How does a nanobody grip a stretch of β-sheet where nonpolar side chains lie among charged ones and exposed backbone? It must cover the greasy patches while giving any buried polar groups partners to replace water. That is the problem posed by this target, a Ruaniaceae protein of the polyketide cyclase / dehydrase and lipid transport family, or possibly one domain of it.

Target sequence: MTSTTASRVFSARASTTFAHLTTLPRHEVLIPFTRITARPAPAQVGDTIVAVTGGLLRDVMLVTEARPPDDDPCAHARCSPSGVITFRKVGPVLLGTARIRVTPLGRNTCRVDWTEEVHLVGPLRLLGPVIAPALHVMTARALRVLDGTIRPSPGS

Starting nanobody: QVQLVESGGGLVQAGDSLRVSCAGSGFFSGSILMGWFRQAPGKEREFVASIIWTGETFYADSVRGRFTISRDNAESMMYLQMNSLKPEDTAVYYCAAADIGFAPQPFGHGTGYWGQGTQVTVSS

A model of the two together, with the target as the first chain:
Amino acid sequence: MTSTTASRVFSARASTTFAHLTTLPRHEVLIPFTRITARPAPAQVGDTIVAVTGGLLRDVMLVTEARPPDDDPCAHARCSPSGVITFRKVGPVLLGTARIRVTPLGRNTCRVDWTEEVHLVGPLRLLGPVIAPALHVMTARALRVLDGTIRPSPGS
Amino acid sequence: QVQLVESGGGLVQAGDSLRVSCAGSGFFSGSILMGWFRQAPGKEREFVASIIWTGETFYADSVRGRFTISRDNAESMMYLQMNSLKPEDTAVYYCAAADIGFAPQPFGHGTGYWGQGTQVTVSS
Repeated sequence: MTSTTASRVFSARASTTFAHLTTLPRHEVLIPFTRITARPAPAQVGDTIVAVTGGLLRDVMLVTEARPPDDDPCAHARCSPSGVITFRKVGPVLLGTARIRVTPLGRNTCRVDWTEEVHLVGPLRLLGPVIAPALHVMTARALRVLDGTIRPSPGS
Repeated sequence: QVQLVESGGGLVQAGDSLRVSCAGSGFFSGSILMGWFRQAPGKEREFVASIIWTGETFYADSVRGRFTISRDNAESMMYLQMNSLKPEDTAVYYCAAADIGFAPQPFGHGTGYWGQGTQVTVSS
């Protein structure tokens, strides 16, 4: 099992940031050389996503959790405002879990944590040590691209 | 091509159990993700349960603890055991598959291979 997390703080509402991250066909803009087949609507539990990178690497995922955030940060010791979407990777090459958590830091500020916990199946198991840095770069770049496309509302 | 045929639906009383079955042909052992969806009159088709080729299962919150999905690869069958049925479980139940073959047909709302459906009616 290989695990990596990419994190980024956004100057945007948690709800807006989450909506962008859960409208899954938009991931084609965030991830190079990748085609996404998914419902063109906010993801919900039971949705299947097929990502094909470079025309060859097929990554099939099932949404197992989808809970939107609140825009207000935690005001009490108990903190529950984070949004989360969880994907179970079901193969054929990658098994594991991807999770995107969006945590409000202020009304117009949030942090995104994108975690990939995966392992390779079949002959590609030998590439295990390489996959974590590659996924980290890919997800970190995706968050950077998203940040460049999200803009605060005028006058906010 | 995957052909999916549901059976086992019927009329039952609230609290009863019922098992629906899905007979598959073709790529049952090659399908990486299979599952059940349901559609009540006037509503969108919704996710019920899925099972992946490793045997792991996933459930909608509304059915977790009451429904159990399983598959029998040797007989090319998939089942949904539905216990403690409620009137809100009334729907046409569809089995579905995401094939790992050459067709990118994602499993989900309005996508992928579908069976014809079997009616389950739960009276109060």

All structures and binding effects here are computed, not measured, and may be mistaken. Numbering is sequential along each chain, and substitutions are always in the binder.

Initially, the binder's CDR1 loop rests on target T48 and V60, while CDR2 meets L62, T64, R88 and V90. CDR3 reaches target T37, R39, T48 and R58.

## Mutant 1

What does L33I/G101N/F107L/H109I, spanning CDR1 and CDR3, do to the starting design?

Result: It ranks worse and is dropped. Originally, L33 and F107 lie against target T48, F107 also hydrogen-bonds to it, G101 grazes target R58, and H109 leans on target R39. The mutant cannot be placed reliably, so the fate of these contacts is unknown.

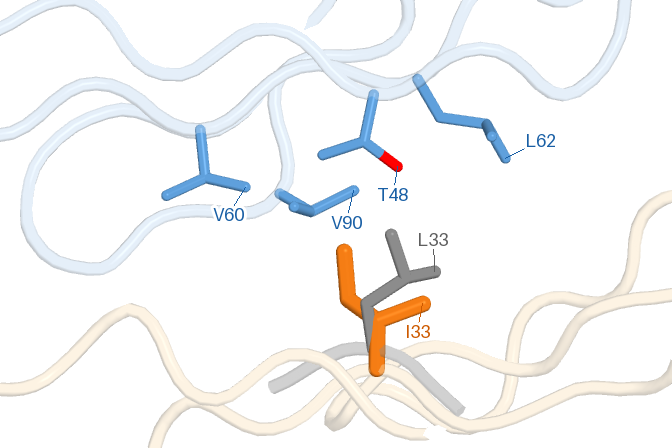
L33I overlaid on the earlier pose near target T48, V60, L62 and V90, with the old side chain gray, the new orange and the target blue. In every panel, a dashed line is a polar contact in that particular model; the text follows the consensus of the predictions, so the two can differ.

## Mutant 2

How does F58Y/A98L/H109R compare with the start?

Result: It scores below the start, which stays. In CDR2, F58 originally covers target L62, T64 and R88; in CDR3, H109 meets target R39 and A98 has no steady partner. With no dependable model of the new complex, no single substitution can be blamed.

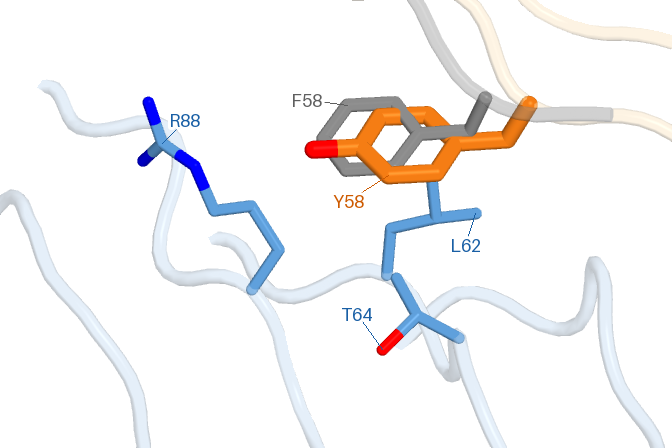
F58Y beside target L62, T64 and R88.

## Mutant 3

What follows from I52E/F58V/F107L?

Result: Computed binding goes down, and the start is kept. CDR2 acquires a charge where I52 touched target V90, and aromatic rings disappear from positions 58 and 107. Poorer nonpolar coverage is plausible, but the new pose is too uncertain to confirm it.

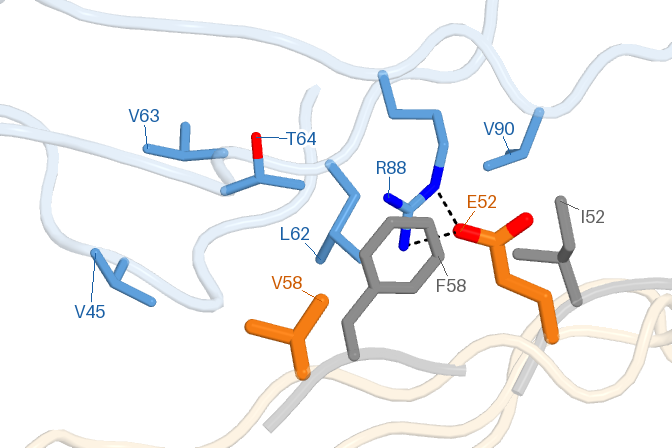
F58V and I52E near target L62, T64, R88 and V90.

## Mutant 4

Where does L33V/W53R/F58Y/F107G rank?

Result: It ranks far worse than the start and is discarded. In the original, W53 hydrogen-bonds to the backbone of target V90, while L33 and F107 cover target T48. Valine and glycine offer less surface, and glycine may loosen CDR3, although no reliable pose supports these guesses.

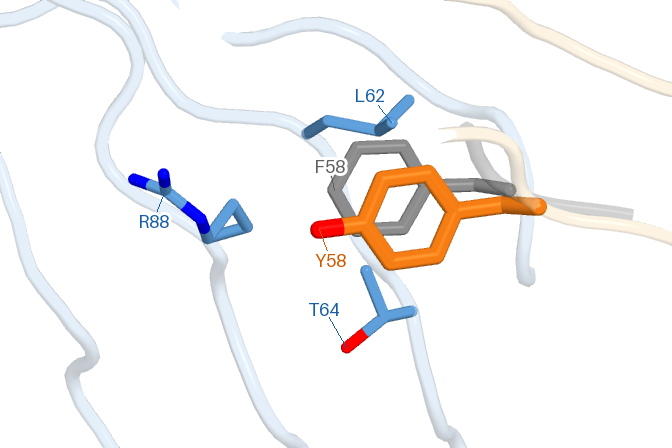
F58Y with target L62, T64 and R88.

## Mutant 5

What happens when only CDR3 changes, through I100V/A103T/H109R/T111Y?

Result: The modelled interface improves greatly, making this the best design so far. H109 merely rested on target R39. R109 keeps that contact despite the like charges, adds a salt bridge to target D47, and hydrogen-bonds to Q44 and the backbones of V45 and T48. Y111 bonds to the backbone of target G46, where threonine had no steady contact, and framework F37 settles against G46 too.

V100 preserves a backbone bond to target R58, and position 103 remains unengaged. The longer polar side chains at 109 and 111 probably drive the gain, though neither is isolated, and H109R did not rescue mutant 2.

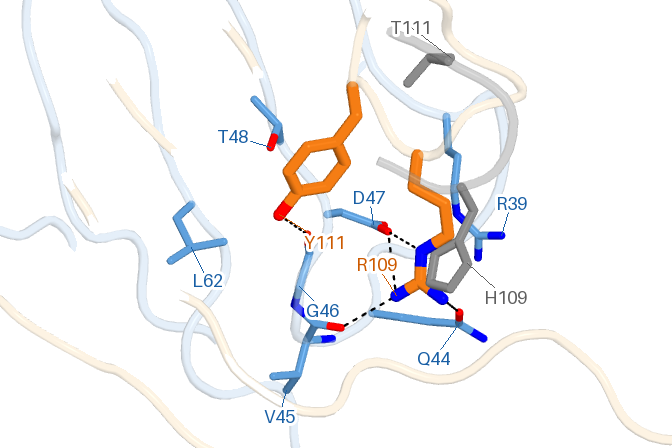
H109R and T111Y near target R39, Q44, V45, G46, D47 and T48.

## Mutant 6

Starting from mutant 5, what is the effect of S31L/A98L/P104S?

Result: The mutant is predicted to bind more tightly, and all three substitutions carry forward. In CDR3, L98 reaches target T48, which alanine did not, while S104 gives up most of proline's contact with target T37 and V50. Position 31 in CDR1 still has no steady partner. Leucine may fill a gap at 98, though it too appeared in mutant 2, so context seems to matter.

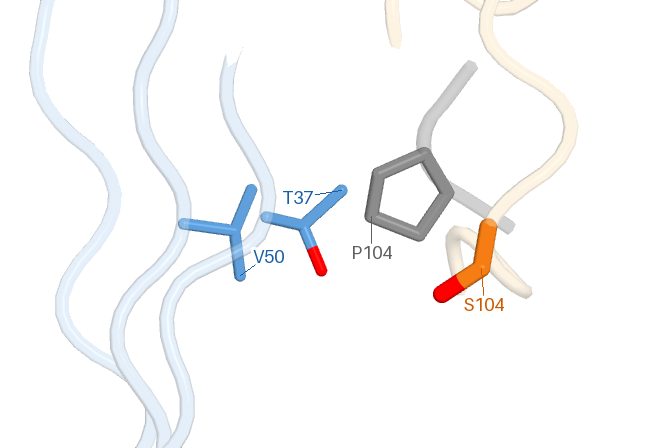
P104S beside target T37 and V50.

## Mutant 7

How does L33I/F58Y/G101L/F102S fare against mutant 6?

Result: Computed binding goes up, and this becomes the best design so far. I33 keeps target L62 and trades T48 for the more hydrophobic V90. Y58 holds target L62 and T64 but leaves R88, which binder I52 now touches. S102 exchanges packing against target V50 for a backbone hydrogen bond to R58, which L101 brushes. The credit cannot be divided, and L33I and F58Y have both appeared in lower-ranked combinations.

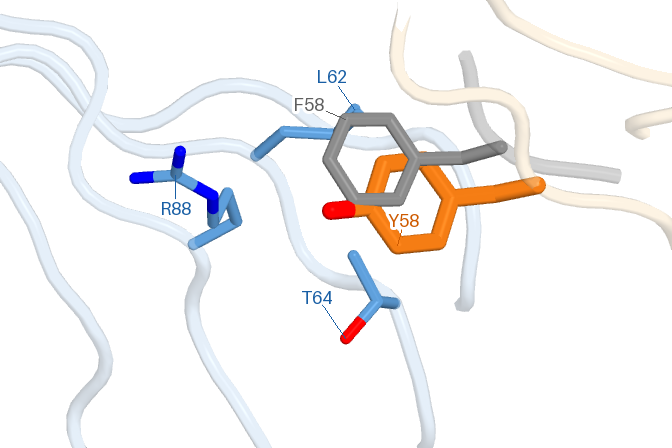
F58Y alongside target L62, T64 and R88.

## Mutant 8

What does Y58F/S102F/R109H/G110T do to mutant 7?

Result: The modelled interface deteriorates, so mutant 7 stays. H109 keeps none of arginine's contacts, including the salt bridge to target D47, and F102 loses the bond to target R58. F58 regains target R88, and T110 retains glycine's backbone bond to target T48. The missing polar contacts are the likeliest cause, since histidine is shorter than arginine and mostly neutral.

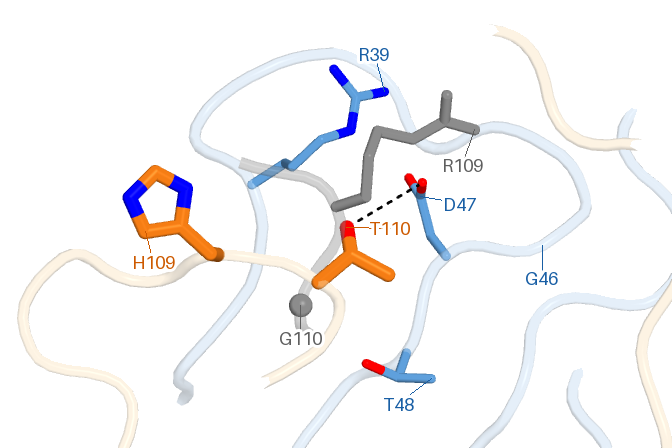
R109H and G110T near target R39, G46, D47 and T48, with the old binder overlaid on the new pose.

## Mutant 9

How does computed binding respond to I33R/Y58K/L101F/G110L?

Result: It goes down sharply from mutant 7, and no trustworthy pose emerges. I33 and Y58 both covered target L62, so positive charges there probably suit neither that nonpolar surface nor nearby R88. CDR3 also gains bulk at 101 and 110, formerly beside target R58 and T48.

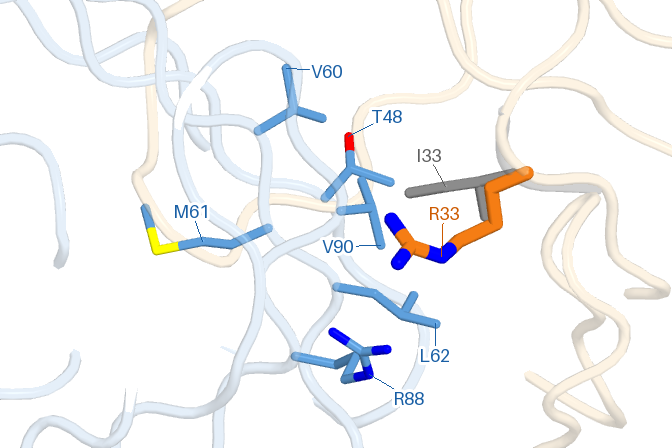
I33R overlaid on the earlier pose, near target V60, L62, R88 and V90.

## Mutant 10

Does the CDR3 combination L98S/T103A/G108D/Y111H score above or below mutant 7?

Result: It scores far below. S98 no longer reaches target T48, and H111 loses tyrosine's contacts with target G46 and T48. The unchanged R109 also drops its bonds to target Q44 and V45, suggesting that these CDR3 residues support one another. Position 103 still only skims target R58, and D108 finds no partner.

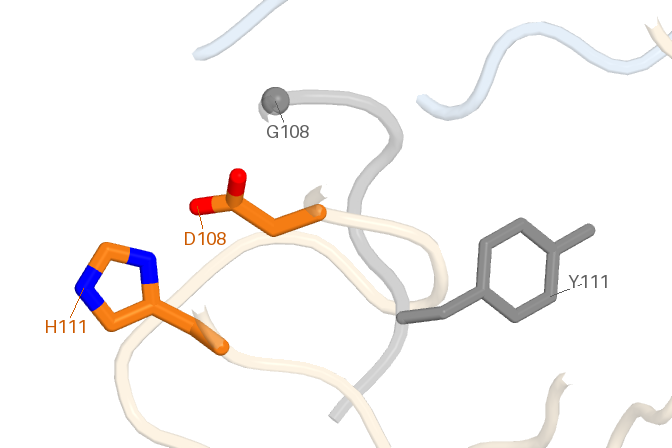
Y111H and G108D, with the old binder overlaid on the new pose and no target residue close enough to draw.

## Mutant 11

Still working from mutant 7, what comes of I32P/T54M/Y111F?

Result: This mutant is predicted to bind more weakly. F111 still touches target T48 but, lacking the hydroxyl, loses the bond to G46. In CDR1, P32 gives up target V60, and elsewhere S102 loses its bond to target R58. New packing by M54 in CDR2 against target R88, V90 and L95 apparently cannot compensate.

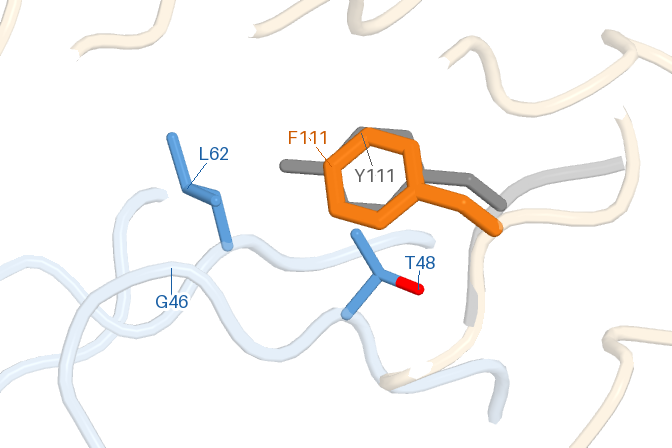
Y111F beside target G46, T48 and L62.

## Mutant 12

What is the outcome of I52Y/Y58I/G108W?

Result: It ranks far worse than mutant 7. I52 fitted against target R88 and V90, Y58 covered target L62 and T64, and G108 had no steady partner. Adding a ring at 52 while removing one at 58 may spoil the fit of CDR2, but the complex is too uncertain to tell.

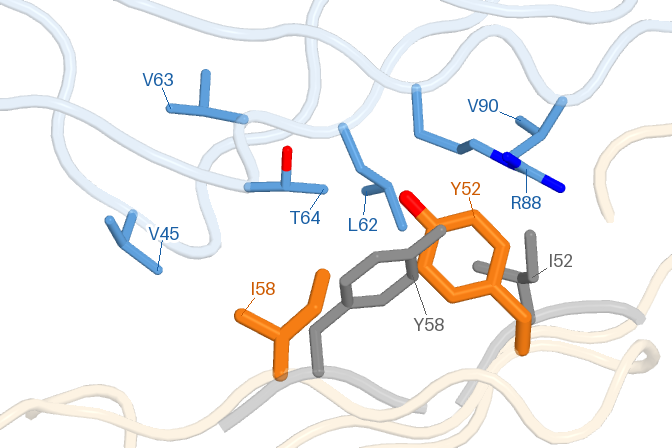
I52Y and Y58I near target L62, T64, R88 and V90.

## Mutant 13

How does the modelled interface change with I52F/T54Y/R109P/Y111N?

Result: It deteriorates severely relative to mutant 7, leaving no dependable pose. Proline has neither arginine's charge for target D47 nor a backbone NH to donate, and asparagine may be too short to reach target G46. The two new CDR2 rings, at positions formerly beside target R88, could also contribute.

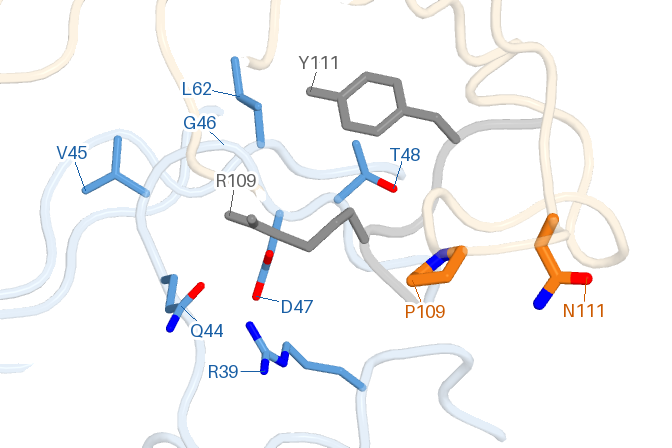
R109P and Y111N overlaid on the earlier pose, near target Q44, V45, G46, D47 and T48.

## Mutant 14

What is predicted for S102R/R109H/Y111H, all in CDR3?

Result: Computed binding falls far below that of mutant 7. Neither histidine holds a steady contact, R102 loses serine's backbone bond to target R58, and G110 loses its own to target T48. Releasing the target stretch from Q44 to T48 probably outweighs a new contact between binder V100 and target V90.

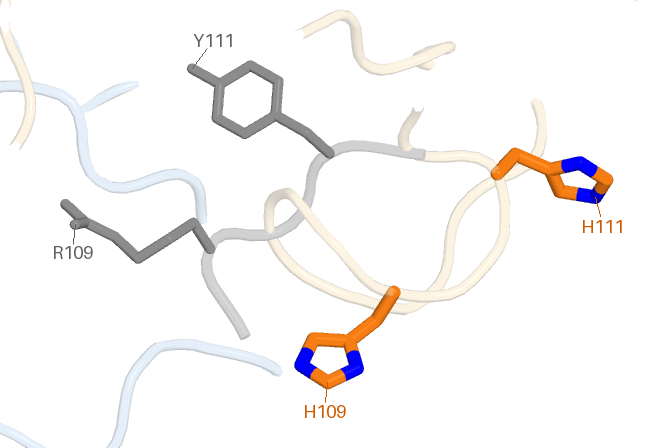
R109H and Y111H, with the old binder overlaid on the new pose and no target residue within drawing range.

## Mutant 15

How does I33L/T54P/S102Y/Y111K compare with mutant 7?

Result: It is predicted to bind much more weakly. L33 only grazes target T48 and L62, while P54, Y102 and K111 make no lasting contact. The binder shifts, and W53 lets go of target V90 and L95. Proline may distort CDR2, and lysine seems a poor replacement for tyrosine's ring and hydroxyl, but these effects cannot be separated.

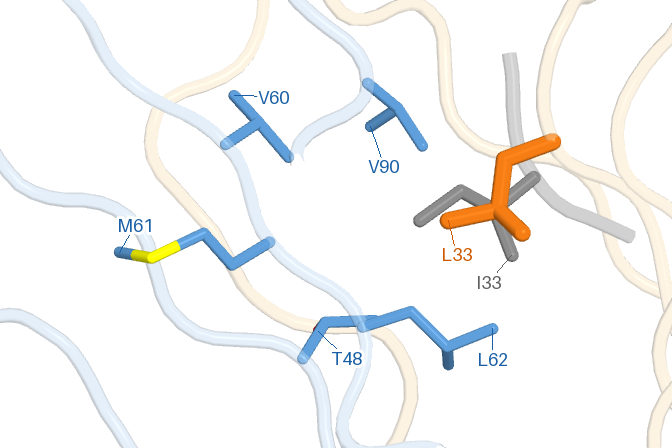
I33L near target T48, V60, L62 and V90.

## What the predictions favor

The best design overall is mutant 7, which ranks far better than the start and carries S31L/L33I/F58Y/A98L/I100V/G101L/F102S/A103T/P104S/H109R/T111Y.

Final sequence: QVQLVESGGGLVQAGDSLRVSCAGSGFFSGLIIMGWFRQAPGKEREFVASIIWTGETYYADSVRGRFTISRDNAESMMYLQMNSLKPEDTAVYYCAALDVLSTSQPFGRGYGYWGQGTQVTVSS

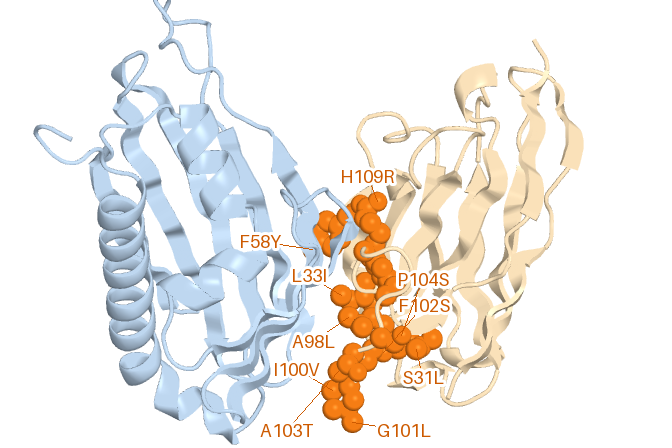
The final complex, with the target pale blue, the binder pale orange and side chains that differ from the start as orange spheres.

Because substitutions always come in groups, preferences at single positions are inferences. Most clearly, the predictions favor a CDR3 that engages target Q44 through T48: arginine at 109 for a salt bridge and hydrogen bonds, tyrosine at 111 for both ring and hydroxyl, and leucine at 98 for packing. The binder's backbone adds bonds from 100 and 102 to target R58, and from 110 to T48.

Over target V60, L62 and V90, they favor aliphatic side chains at binder 32, 33 and 52, with an aromatic ring at 58. Around these, the best design keeps W53 bonded to target V90, E56 paired with target R88, and framework F37 and F47 against target G46.

They disfavor combinations that put charge at binder 33, 52 or 58, rings at 52, or proline at 32, 54 or 109. Once R109 and Y111 are in place, every mutant that replaces either ranks worse.